The site on this XRE-family transcriptional regulator from Cyanophyceae poses a mixed chemical problem. Its helices carry hydrophobic side chains next to acidic and basic ones, while glycine-containing loops leave backbone exposed. An antibody Fv has to cover the nonpolar surface while accommodating the polar groups around it.

Target sequence: MNSGNIYCRLAVLMAEKDPKLSQHKLAADTGLGITTINRLFNNKFNRVDLNTVKTLCQYFGCQIGDLFVLR

Starting Fv: VH: QVQLVQSGGEVKKPGASVKVSCKASGYTLRYNYISWVRQAPGQGLEWMGWIISGDNSAKYAQKVQGRVSMTIDTHTSTANMELRSLRSDDTAVYYCAKVDYFFPGGETAVEIAVWGQGTTVTVSS VL: DVVMTQSPLSLPVTLGQPASISCRSSQSLLHSNGQSYLSWFQQRPGQSPRRLIYKASNRDSGVPDRFSGSGSGTDFTLKISRVEAEDVGVYYCMQGSEGTVTFGGGTKVEIK

Every statement about binding here rests on a computer's assessment of a modelled complex, so neither structures nor outcomes are measured. H: and L: mark the heavy and light chains, numbered sequentially along each, and unprefixed residues belong to the target.

The first variant, H:Y33H in CDR-H1, comes out behind the starting design in the prediction. H:Tyr33 hydrogen-bonds to the backbone of Gln58, whereas the histidine variant finds no reliable binding position. The shorter side chain may be unable to reach that backbone.

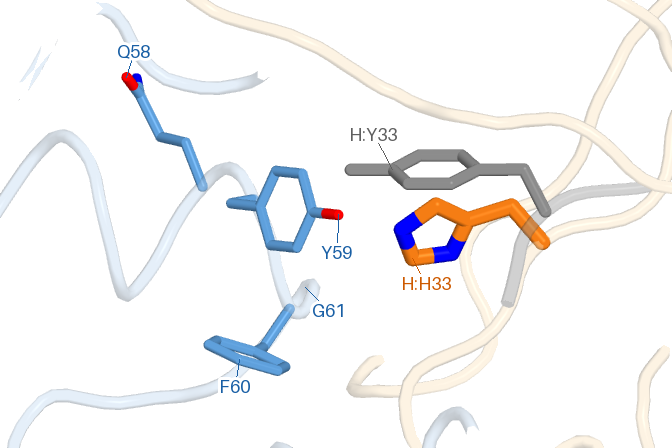
H:Y33H beside Gln58, Tyr59, Phe60 and Gly61, with the old side chain gray, the new one orange and target residues blue. Dashes in these pictures mark polar contacts in a single prediction; the description keeps to bonds found in a majority of the models.

H:Y31F, also in CDR-H1, is a predicted loss. H:Tyr31 lies against Leu13, Glu16, Lys17, Phe60 and Cys62, and its backbone hydrogen-bonds to Lys17. Removing just the hydroxyl leaves the complex uncertain. A polar tip may suit this partly charged patch, though the starting contacts show no specific role for it.

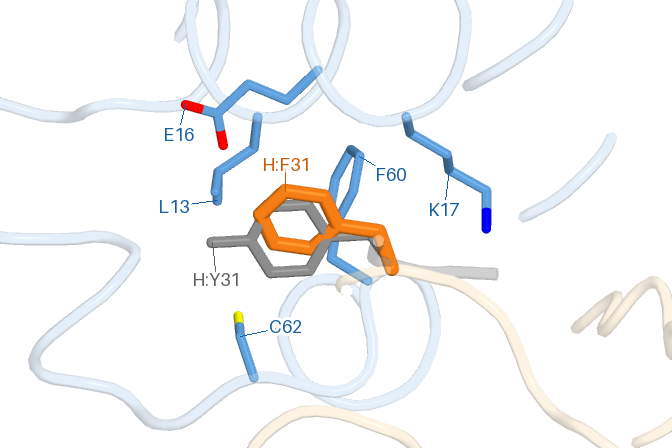
H:Y31F with Leu13, Glu16, Lys17, Phe60 and Cys62.

With H:Y33D, the design falls behind in the prediction. No dependable structure emerges to replace the one in which tyrosine bonds to Gln58. Aspartate is short and normally cannot donate a hydrogen bond, making it a poor partner for a backbone carbonyl.

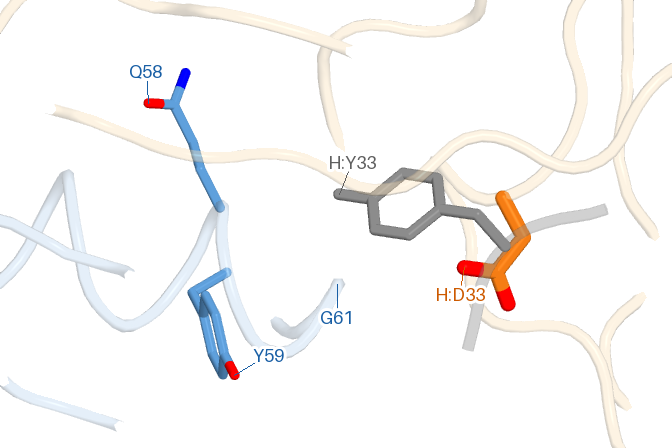
H:Y33D near Gln58, Tyr59 and Gly61.

H:Y31I also brings a predicted loss, and the model cannot place the antibody with confidence. Isoleucine is hydrophobic, but probably lacks the reach and flat face with which tyrosine spans Leu13 and Phe60.

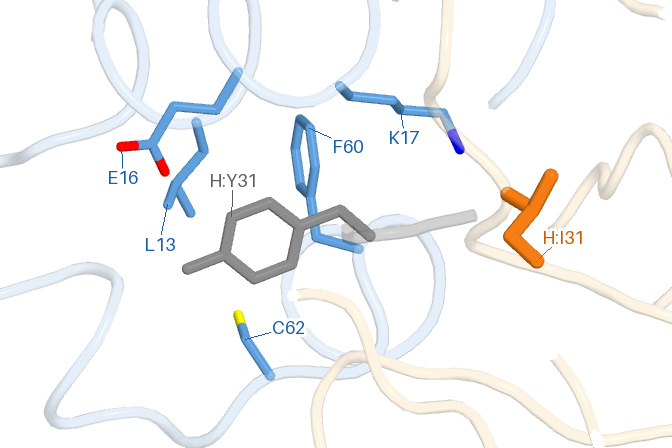
H:Y31I laid onto the earlier design's pose, with Leu13, Glu16, Lys17, Phe60 and Cys62.

In CDR-H2, H:D55N comes out ahead in the prediction and becomes the running best. Both residues touch Gly61 and share a backbone-to-backbone hydrogen bond with it, while the aspartate's contact with Gln63 disappears. No new contact explains the gain, but a neutral amide may be cheaper to bury against this loop than a carboxylate.

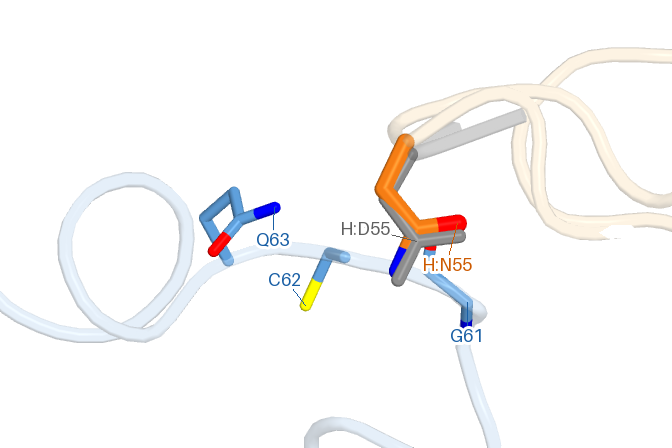
H:D55N against Gly61, Cys62 and Gln63.

Adding H:I52A in the same CDR gives a large predicted gain. Isoleucine touches Phe60 and Gly61, and alanine only Gly61. Around it, H:Gly54 gains a backbone-to-backbone hydrogen bond with Gly61, H:Tyr33 settles against Gly61, and H:Tyr31 trades packing on Lys17 for packing on Asp66. The smaller side chain seems to let the loops approach more closely. The running best now carries H:D55N and H:I52A.

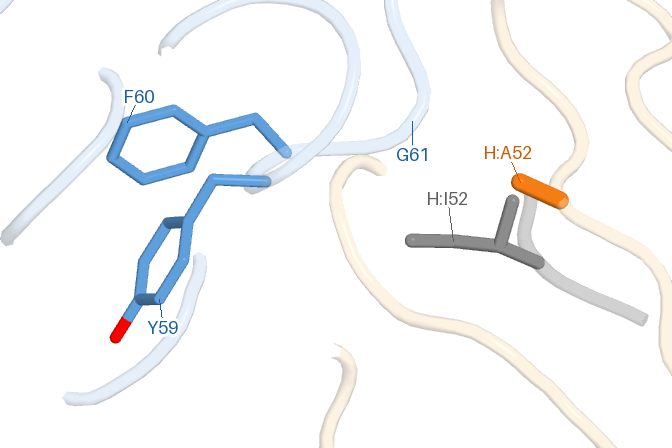
H:I52A with Tyr59, Phe60 and Gly61.

H:Y31V lands far behind in the prediction. In the running best, H:Tyr31 hydrogen-bonds to Arg9 as well as covering the patch from Leu13 to Asp66. Valine yields no trustworthy complex, plausibly because it can neither fill that space nor make the polar contact.

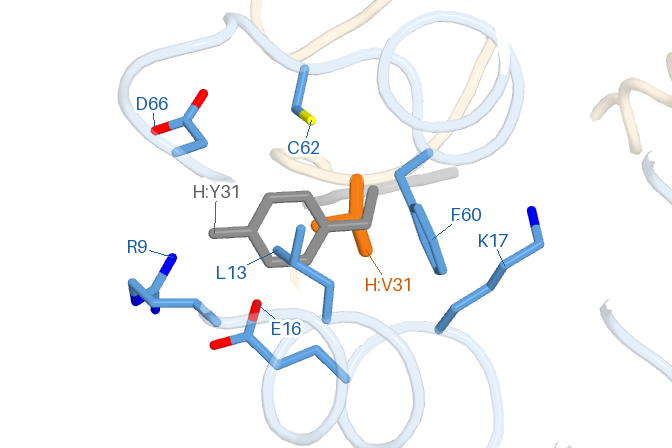
H:Y31V among Arg9, Leu13, Glu16, Lys17, Phe60, Cys62 and Asp66.

A large predicted loss likewise follows H:Y31R. Arginine keeps the backbone bond to Lys17, packs against Leu13, Glu16, Lys17 and Phe60, and forms a salt bridge with Glu16. However, it gives up Cys62 and Asp66, and the hydrogen bond to Arg9 becomes a close approach of positive charges. Repulsion and altered packing probably outweigh the salt bridge.

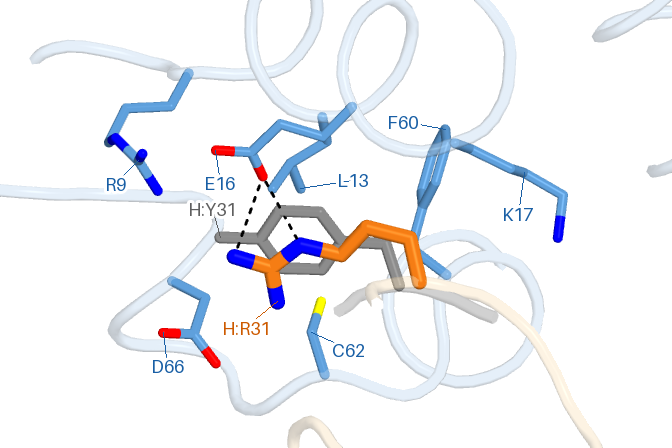
H:Y31R among Arg9, Leu13, Glu16, Lys17, Phe60, Cys62 and Asp66.

H:R30K in CDR-H1 leaves the prediction about level, so arginine stays. H:Arg30 only grazes Glu16 in the running best, and lysine brushes Glu16 and Lys17. Such a light contact appears to tolerate either positive side chain.

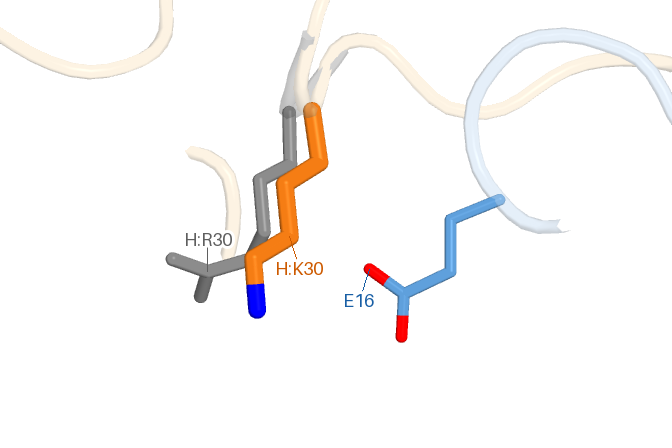
H:R30K near Glu16.

Further along that loop, H:N32E produces a large predicted loss. H:Asn32 hydrogen-bonds to both the backbone and the side chain of Lys17. Glutamate substitutes a salt bridge, and H:Tyr31 loses touch with Asp66. Charge pairing apparently cannot replace a short amide that both donates and accepts hydrogen bonds.

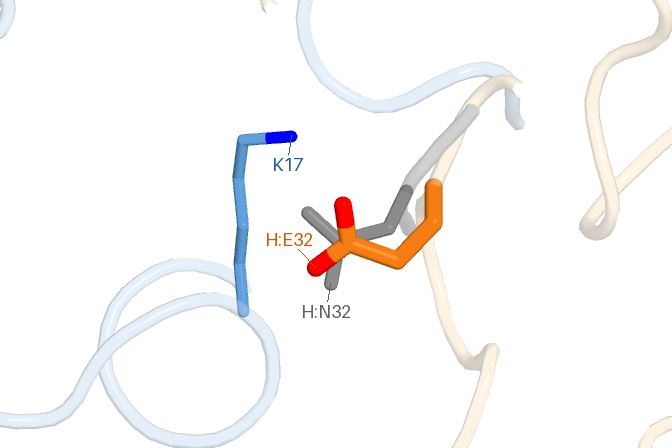
H:N32E beside Lys17.

In CDR-H3, H:F103W makes little predicted difference and is not kept. The backbone-to-backbone hydrogen bond with Asp29 and the packing on Gln58 persist, while contact with Thr55 is lost. The larger ring seems to add nothing useful.

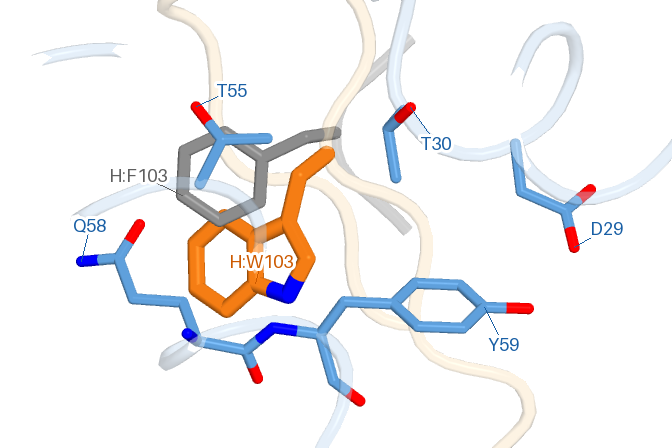
H:F103W with Asp29, Thr30, Thr55, Gln58 and Tyr59.

The CDR-H2 replacement H:G54N roughly ties with the running best in the prediction, and glycine remains. Asparagine preserves the backbone pairing with Gly61 and touches Cys62, but loses glycine's backbone hydrogen bond to Qln63's position in the loop. These changes may simply offset each other.

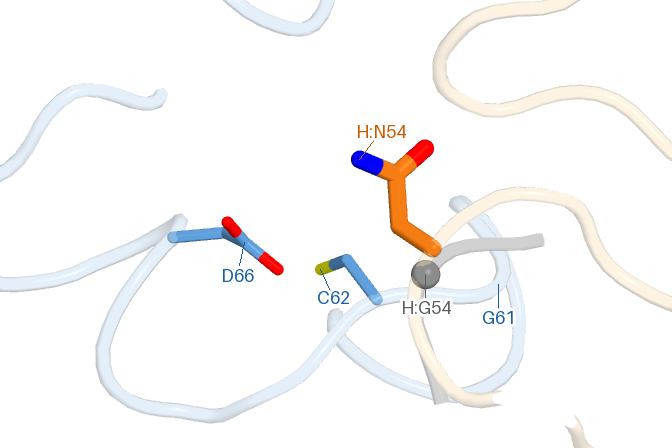
H:G54N with Gly61, Cys62 and Asp66.

H:N32F comes out far behind in the prediction. Where asparagine engages Lys17, phenylalanine leaves no convincing docked structure. Its ring cannot reproduce the amide's hydrogen bonds and may also crowd the site.

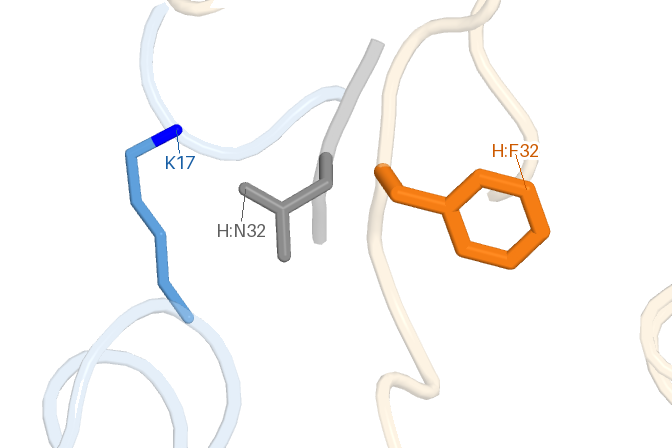
H:N32F beside Lys17.

H:F103V is a predicted gain and joins H:D55N and H:I52A in the running best. Valine retains the backbone bond to Asp29 and the contact with Thr55, and packs on Tyr59 in place of Gln58. A compact hydrophobic group may nestle against this helix better than either aromatic ring.

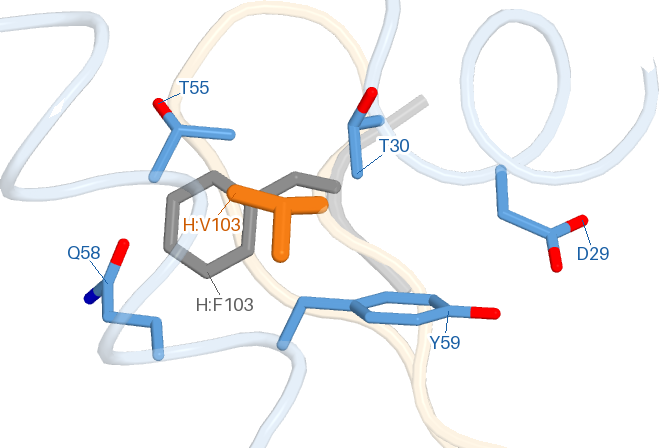
H:F103V with Asp29, Thr30, Thr55, Gln58 and Tyr59.

With H:Y33S comes a large predicted loss. Tyrosine bonds to the Gln58 backbone and rests on Gly61, while serine makes no consistent target contact. H:Tyr101 also loses its packing on Gln58. H:Tyr31 gains a hydrogen bond to Arg9, but H:Arg30 moves close to that same positive charge. As with histidine and aspartate, a polar group seems insufficient without tyrosine's length and ring.

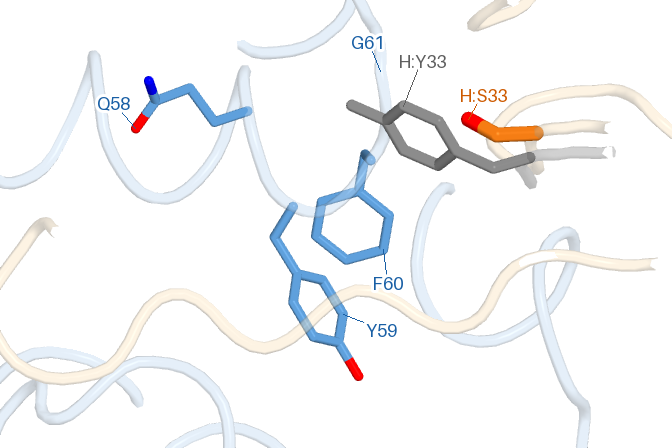
H:Y33S near Gln58, Tyr59, Phe60 and Gly61.

The best design overall combines H:I52A, H:D55N and H:F103V. It is far ahead of the start in the prediction, with a confidently modelled interface.

Final Fv: VH: QVQLVQSGGEVKKPGASVKVSCKASGYTLRYNYISWVRQAPGQGLEWMGWIASGNNSAKYAQKVQGRVSMTIDTHTSTANMELRSLRSDDTAVYYCAKVDYFVPGGETAVEIAVWGQGTTVTVSS VL: DVVMTQSPLSLPVTLGQPASISCRSSQSLLHSNGQSYLSWFQQRPGQSPRRLIYKASNRDSGVPDRFSGSGSGTDFTLKISRVEAEDVGVYYCMQGSEGTVTFGGGTKVEIK

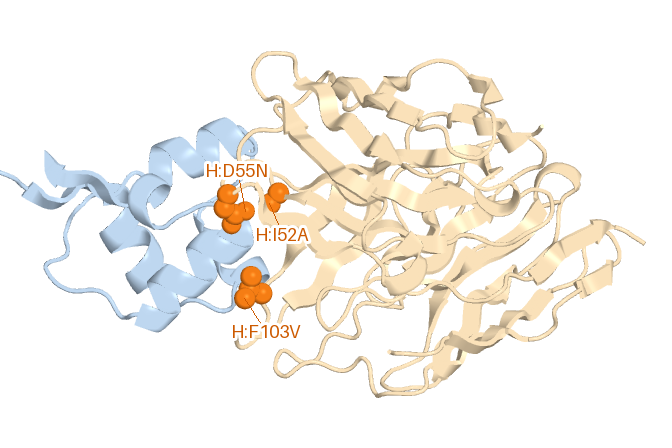
The whole final complex, with the target pale blue, the binder pale orange and side chains that differ from the start as orange spheres.

For this target, the predictions favor an interface carried by the heavy chain. CDR-H1 needs tyrosine at H:31 to cover the patch around Leu13 and Phe60, asparagine at H:32 to hydrogen-bond with Lys17, and tyrosine at H:33 to reach the Gln58 backbone. Every replacement tried at these positions is a predicted loss. H:30, beside Glu16, accepts arginine or lysine.

Against the Gly61 loop, the models prefer small alanine at H:52 and neutral asparagine at H:55, which in the final design also hydrogen-bonds to the Cys62 backbone. Either glycine or asparagine at H:54 maintains the backbone pairing. In CDR-H3, H:Tyr101 and H:Phe102 rest on Gln58 and Asp29, and compact valine at H:103 is favored against Thr55 and Tyr59. The predictions argue against bulk at H:52, negative charge at H:32, H:33 or H:55, positive charge at H:31 near Arg9, and trading a well-fitted neutral side chain for a salt bridge.